Minibinder variants against a YcgL domain-containing protein

The target was a YcgL domain-containing protein from Planctomycetota, possibly a single domain of the full protein.

Target sequence: MQPFHVYLYGPSQGPIATSFEDAADRLEQEPRLHFEPDGSFVWSLDAKEQIYGMLYDAQQQLQYVDLQGHCRLEIWQRLIVAIAGESADKCEVMVIPSRELKDLQAFERSKWGPLD

Its site lay mostly on β-strands. It included the target's Val42, the rings of His34, Tyr52 and Tyr56, the acidic Glu36 and Asp38, the polar Ser40, Ser44, Gln50 and Gln68, and Arg32 in a loop. The starting design, a 93-residue minibinder, met this surface with its own strands and adjoining loops.

Starting sequence: GYELTHLVFRNADGRILTIVFFAVVEAENGEEVEISIIVRIILSPENRVLSIRYTPRVRNEVEVPEGEIQEIIEEIIEDVKEELPEVIEEALQ

All structures and binding outcomes here came from computation, not from experiment. Each candidate carried one substitution in the binder and was compared with the incumbent, the best design up to that point.

1. Changing leucine 7 to asparagine, in the binder's first strand, left predicted affinity about the same. Leu7 had rested against the target's Gln50, whereas Asn7 only grazed Ala47, Gln50 and His70 on the target. The leucine's hydrophobic contact apparently contributed little, and the starting design remained the incumbent.

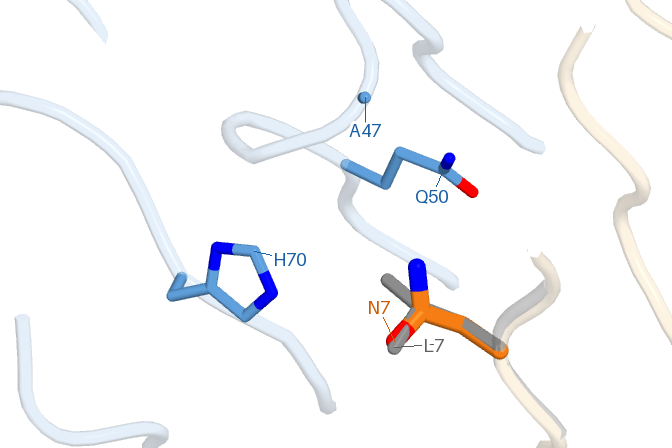
Leucine 7 to asparagine, with the old side chain in gray, the new one in orange and target residues Ala47, Gln50 and His70 in blue. Each close-up shows one of several predicted models, with close polar atoms joined by dashes; the text follows the consensus of the predictions, so the two can differ.

2. With phenylalanine 22 changed to tyrosine in the second strand, the candidate was predicted to bind more weakly. Phe22 had lain against the target's Asp46 and Ala47, and the variant could not be placed reliably. The added hydroxyl may have been hard to accommodate at that spot.

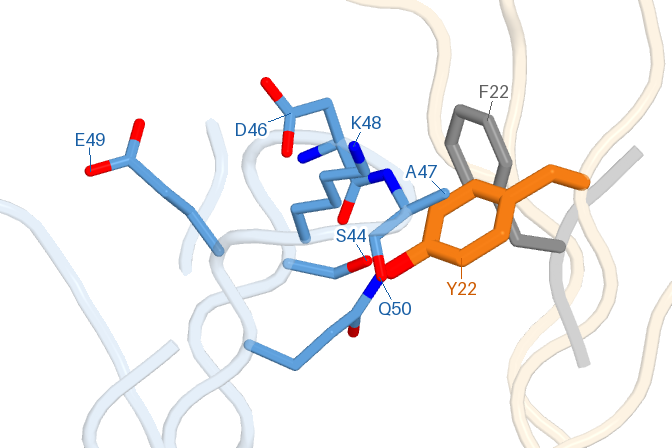
Phenylalanine 22 to tyrosine, overlaid on the earlier design's pose near target residues Asp46, Ala47 and Gln50.

3. Predicted affinity fell on changing alanine 12 to leucine, in the loop after the first strand. Ala12 had touched the target's Tyr56 and hydrogen-bonded to it through the binder backbone. No dependable pose emerged for the variant, so a poor fit of leucine's shape in this version of the loop was only a possibility.

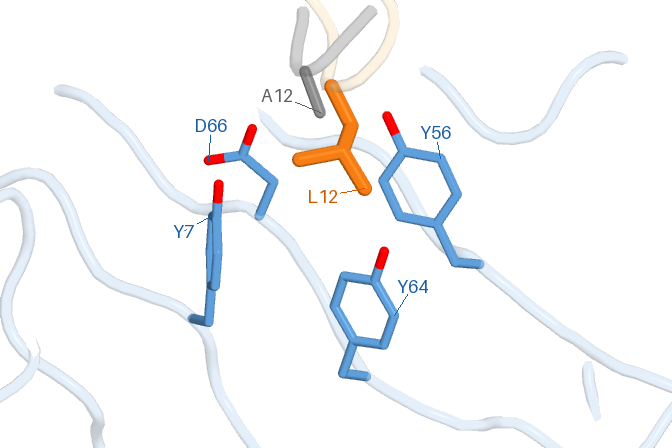
Alanine 12 to leucine, beside target residues Tyr7, Tyr56, Tyr64 and Asp66.

4. Shortening isoleucine 38 to valine, in the third strand, lowered predicted affinity. Ile38 had nestled against the target's His34 and Val42, while the candidate's placement was uncertain. Valine kept the β-branching that suits a strand but had one carbon fewer, and probably filled this space less well.

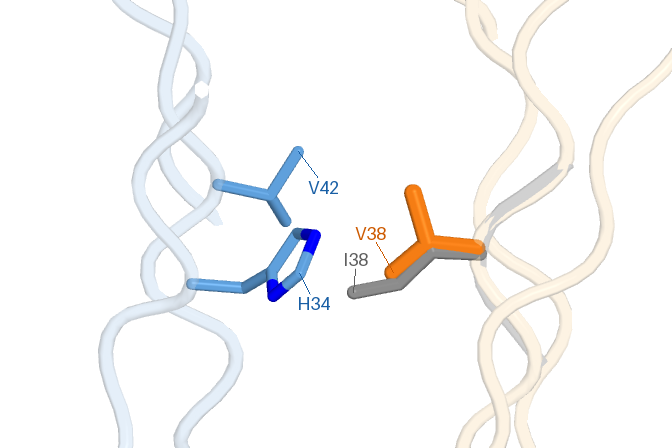
Isoleucine 38 to valine, superimposed on the earlier design's pose with target residues His34 and Val42.

5. The substitution of arginine 10 to glutamate, in the first strand, brought a steep fall in predicted affinity. Arg10 had hydrogen-bonded to the target's Gln68 through its backbone, and the variant had no trustworthy pose. Glutamate could offer the same backbone bond, so that contact did not explain the loss. Reversing the charge may have been unfavorable near a site bearing acidic residues.

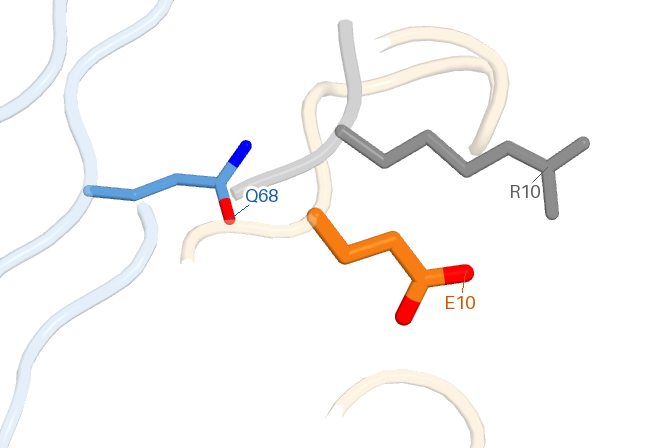
Arginine 10 to glutamate, shown with the target's Gln68.

6. Predicted affinity rose with the change of arginine 40 to lysine in the third strand. Arg40 had formed a salt bridge with the target's Asp38 and a hydrogen bond with its Ser40. Lys40 preserved both, and also lay against the target's Glu36 and paired with its charge. The compact ammonium group seemed to fit between the acids better than arginine's broad, flat tip. This candidate became the incumbent.

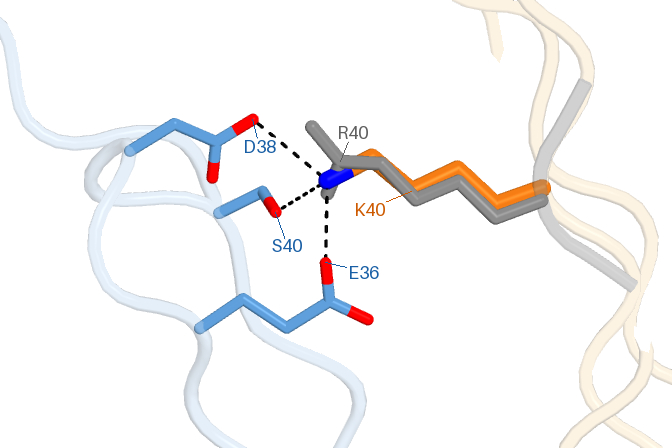
Arginine 40 to lysine, among target residues Glu36, Asp38 and Ser40.

7. Trimming glutamate 34 to aspartate, also in the third strand, gave a candidate predicted to bind more weakly. Glu34 had only brushed the target's Arg32 and Leu45, and the modelled variant complex was unreliable. Since the charge was unchanged, reach may have mattered, with the shorter side chain less able to approach the positive arginine.

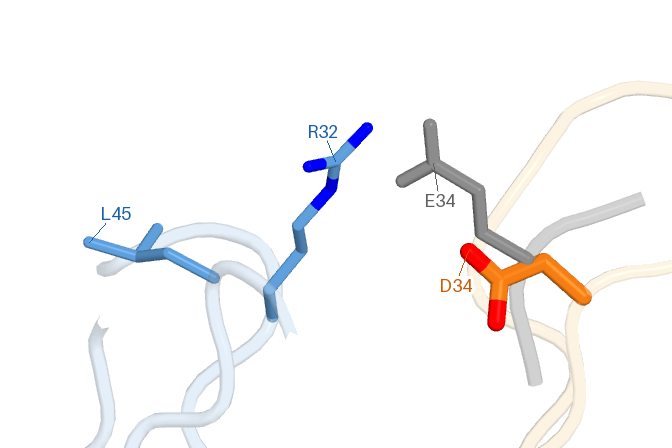
Glutamate 34 to aspartate, near target residues Arg32 and Leu45.

8. In the fourth strand, changing threonine 55 to tyrosine reduced predicted affinity. Thr55 had made marginal contact with the target's His34, and the candidate's position on the target was left in doubt. A large aromatic ring plausibly crowded that histidine, which the binder's Ile38 already contacted.

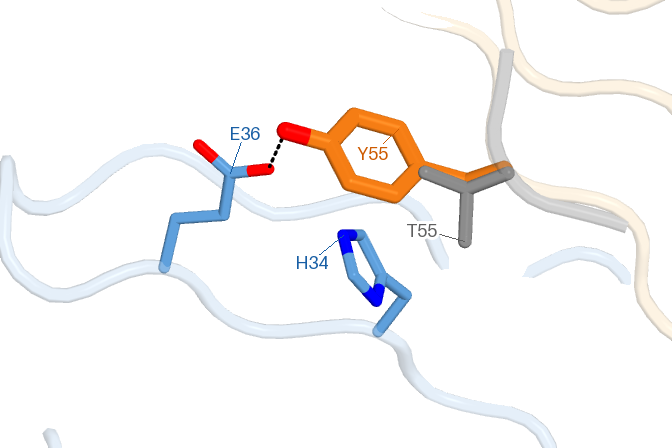
Threonine 55 to tyrosine, alongside target residues His34 and Glu36.

9. The candidate changing phenylalanine 9 to glutamine, in the first strand, was predicted to bind far more weakly. In the incumbent, Phe9 had covered the target's Tyr52, Gln68 and Gly69. No convincing arrangement was found without it. A flexible polar side chain was probably a poor replacement for a flat hydrophobic ring lying against a tyrosine and the exposed backbone of a glycine.

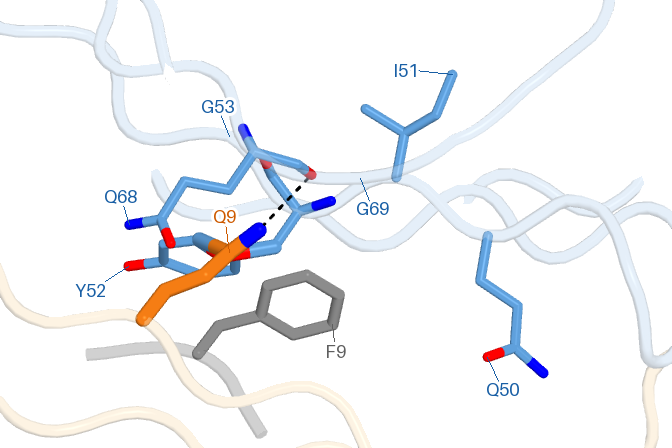
Phenylalanine 9 to glutamine, with target residues including Gln50, Tyr52, Gln68 and Gly69.

10. Predicted affinity held steady on changing phenylalanine 22 to asparagine. Asn22 kept the contact with the target's Ala47, gave up Asp46 and hydrogen-bonded to the target's Gln50. Elsewhere, the binder's Leu7 and Arg59 lost their packing against the target's His70 and Arg32, respectively, and its Arg57 lost a hydrogen bond to target His34. The gain may have offset the losses, suggesting that a ring was not essential here. The incumbent kept Phe22.

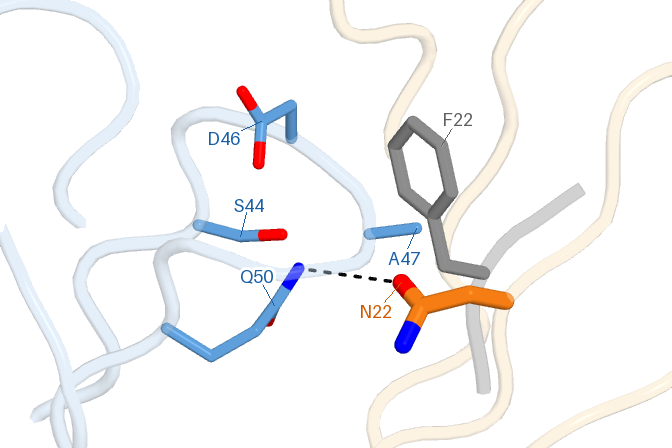
Phenylalanine 22 to asparagine, next to target residues Ser44, Asp46, Ala47 and Gln50.

11. Changing isoleucine 38 to serine made predicted affinity fall sharply. The isoleucine had bridged the target's His34 and Val42, and the serine variant could not be positioned with confidence. Together with the smaller loss for valine, this suggested that the penalty grew as hydrophobic bulk was removed from position 38.

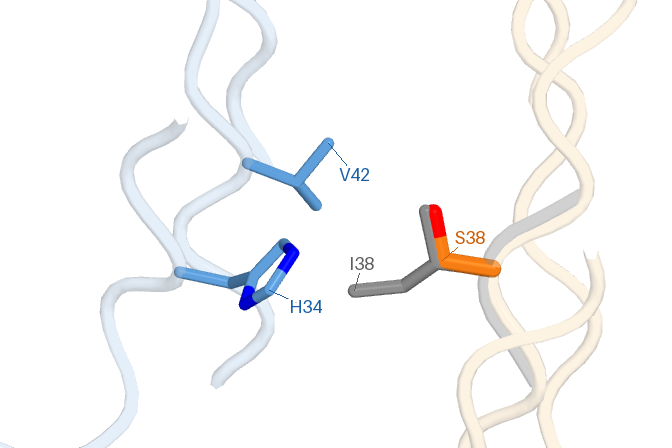
Isoleucine 38 to serine, laid over the earlier design's pose beside target residues His34 and Val42.

12. With arginine 59 changed to leucine, in the loop after the fourth strand, the candidate was predicted to bind far more tightly. Arg59 had contacted the target's Arg32 and Ser44 through both packing and hydrogen bonds involving backbone atoms. Leu59 retained only the packing. The binder's Phe9 gained contact with target Gln50 as its Val20 lost it, and its Ser36 no longer hydrogen-bonded to target Ser44. Removing a positive charge beside the target's arginine may have outweighed the lost bonds. This became the incumbent, carrying Lys40 and Leu59.

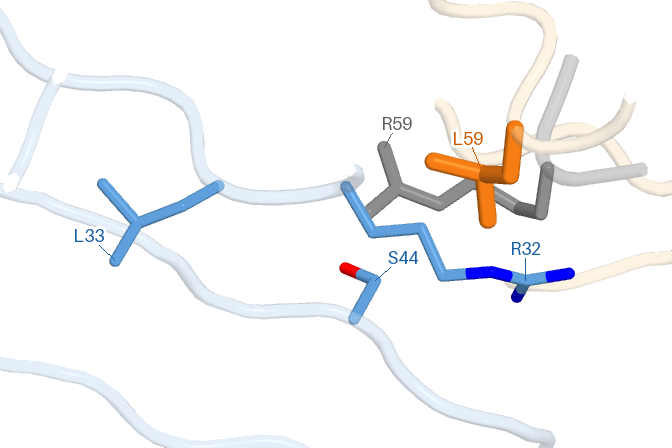
Arginine 59 to leucine, with target residues Arg32, Leu33 and Ser44.

13. The substitution of leucine 7 to asparagine, repeated on this incumbent, raised predicted affinity. Both side chains lay against the target's Gln50, so the contacts did not explain the gain. An amide may have suited that polar neighbor once it sat closer than in candidate 1, where the same change had been neutral. Asn7 was carried forward with Lys40 and Leu59.

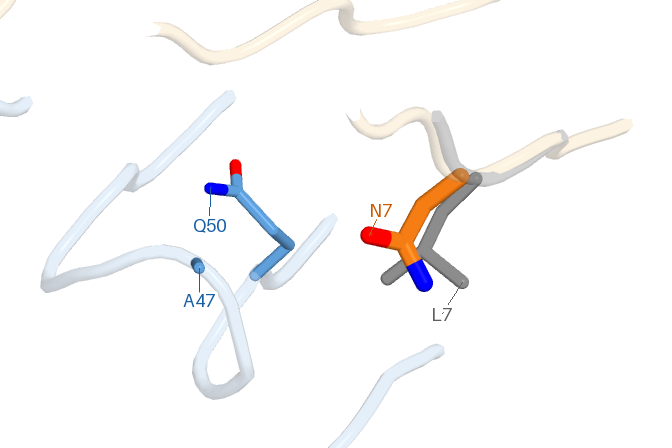
Leucine 7 to asparagine, beside target residues Ala47 and Gln50.

14. Predicted affinity dropped when lysine 40 was changed to leucine. Lys40 had made salt bridges to the target's Glu36 and Asp38 and a hydrogen bond to its Ser40, whereas Leu40 held no consistent contact. A hydrocarbon side chain could supply neither charge nor a hydrogen-bond donor, which likely accounted for the loss.

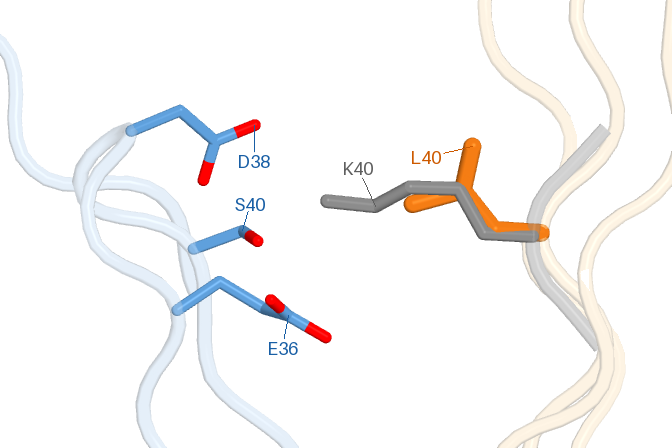
Lysine 40 to leucine, near target residues Glu36, Asp38 and Ser40.

15. Changing arginine 57 to histidine, in the fourth strand, made little difference to predicted affinity. Like Arg57, His57 lay against the target's His34 and hydrogen-bonded to it, but it lacked arginine's bond to the backbone of target Leu33. The binder's Ile38 and Thr55 also lost their packing against target His34. These losses appeared tolerable, and the incumbent stood.

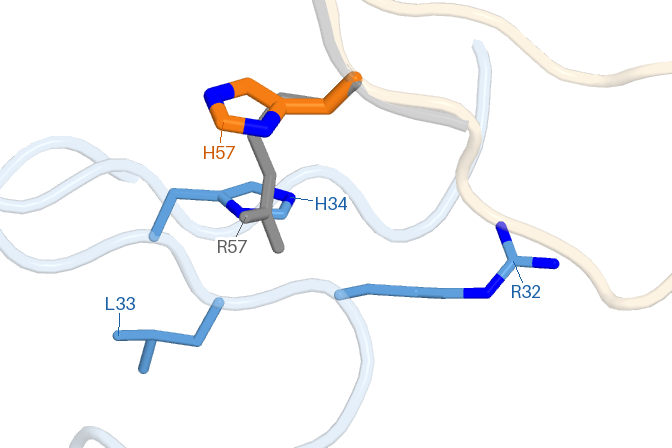
Arginine 57 to histidine, alongside target residues Arg32, Leu33 and His34.

16. A large fall in predicted affinity followed the change of valine 20 to arginine in the second strand. Val20 had sat against the target's Val42. Arg20 still touched that residue, but the binder shifted on the target. A long, charged side chain probably could not fit this compact hydrophobic contact without displacing the surrounding interface.

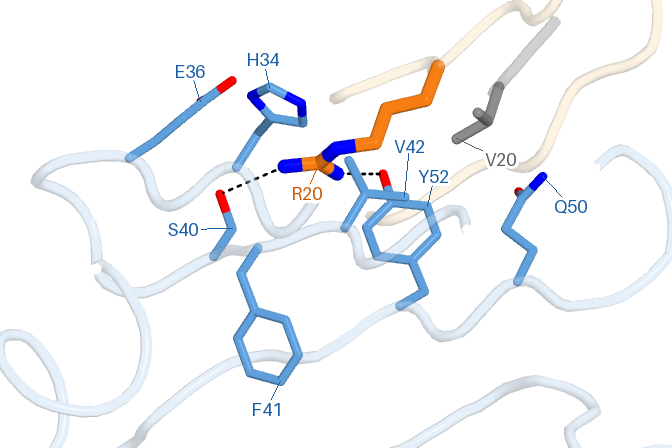
Valine 20 to arginine, with target residues including His34, Val42, Gln50 and Tyr52.

17. The candidate changing alanine 12 to isoleucine was predicted to bind about as tightly as the incumbent. By this stage Ala12 only skimmed the target's Tyr7, Tyr56 and Asp66, while Ile12 pressed against all of them and target Tyr64. The extra contact brought no evident benefit and was not retained. Leucine's earlier loss therefore seemed to reflect its shape or the earlier design, rather than size alone.

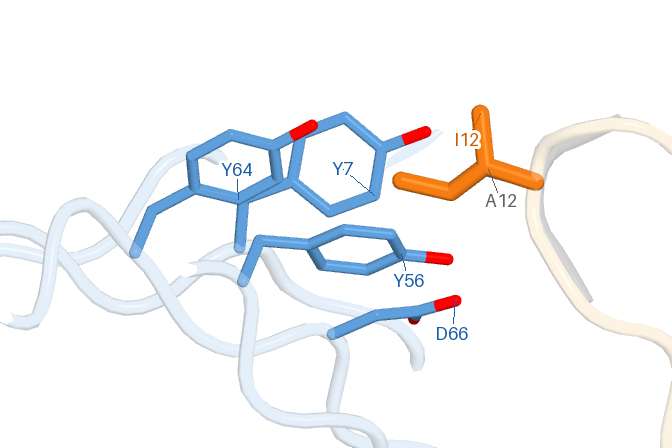
Alanine 12 to isoleucine, among target residues Tyr7, Tyr56, Tyr64 and Asp66.

18. Predicted affinity was essentially unchanged by the substitution of arginine 57 to valine. Val57 still leaned on the target's His34 but lacked arginine's hydrogen bonds to that residue and to the target's Leu33 backbone. The binder's Thr55 also lost its packing against the histidine. As with candidate 15, contact with the ring appeared sufficient at position 57. The incumbent kept Arg57.

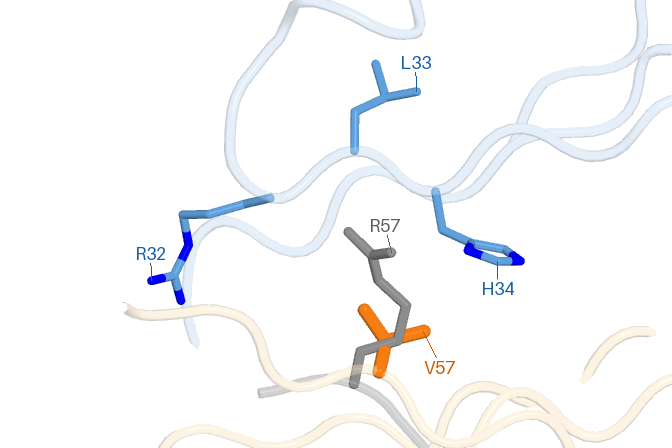
Arginine 57 to valine, next to target residues Arg32, Leu33 and His34.

19. Changing asparagine 11 to valine, in the loop after the first strand, lowered predicted affinity. Asn11 had made only faint contact with the target's Tyr52 and Tyr56, whereas Val11 settled against Tyr52. That closer contact did not explain the loss. Asparagine readily adopts turn conformations that valine resists, so the loop's shape may have suffered.

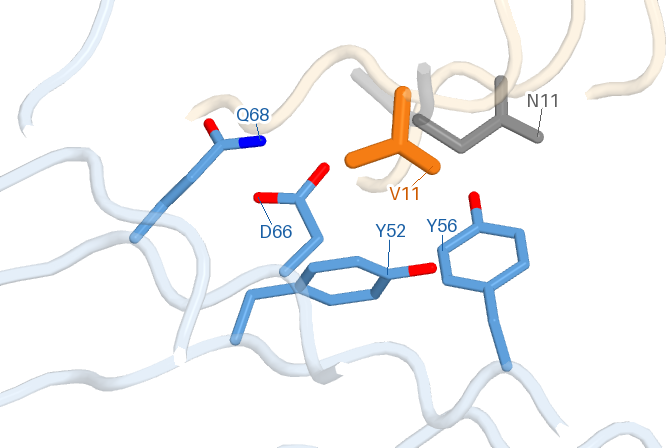
Asparagine 11 to valine, with target residues Tyr52, Tyr56, Asp66 and Gln68.

The best design overall was candidate 13, which combined leucine 7 to asparagine, arginine 40 to lysine and arginine 59 to leucine. It was predicted to bind far more tightly than the starting design, and its interface was modelled with confidence.

Final sequence: GYELTHNVFRNADGRILTIVFFAVVEAENGEEVEISIIVKIILSPENRVLSIRYTPRVLNEVEVPEGEIQEIIEEIIEDVKEELPEVIEEALQ

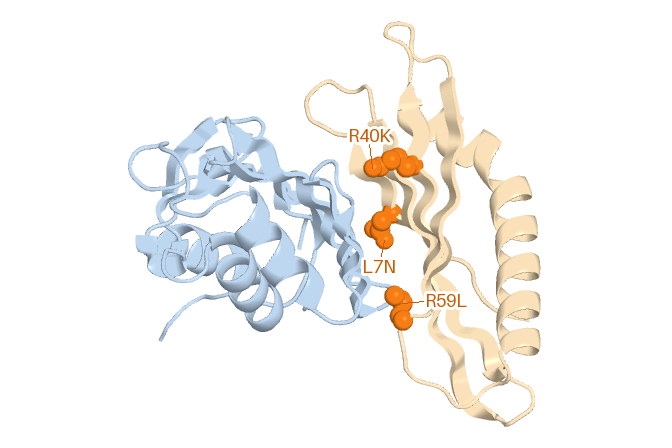
The whole final complex, with the target in pale blue, the binder in pale orange and the side chains that differ from the start as orange spheres.

The predictions favored a binder with well-fitted hydrophobic side chains on its strands: an aromatic Phe9 against the target's Gln50, Tyr52 and Gln68, a compact Val20 against target Val42, and a full-sized Ile38 across target His34 and Val42. Around these, they favored charges matched to the local surface. That meant lysine at binder position 40 for the target's Glu36, Asp38 and Ser40, neutral leucine at 59 beside the target's Arg32 and Ser44, and glutamate at 34, which formed a salt bridge with that arginine in the final model. Asparagine was preferred at position 11, and at 7 once Lys40 and Leu59 were present. Position 57 accepted varied side chains that stayed against target His34, while 22 tolerated asparagine and 12 tolerated isoleucine.

The changes most strongly disfavored in the predictions were polar replacements for the binder's Phe9 or Ile38, arginine at 20 and glutamate in place of Arg10. They also argued against shortening the side chains at 34 or 38, removing the charge at 40, and placing tyrosine at 22 or 55, valine at 11 or leucine at 12.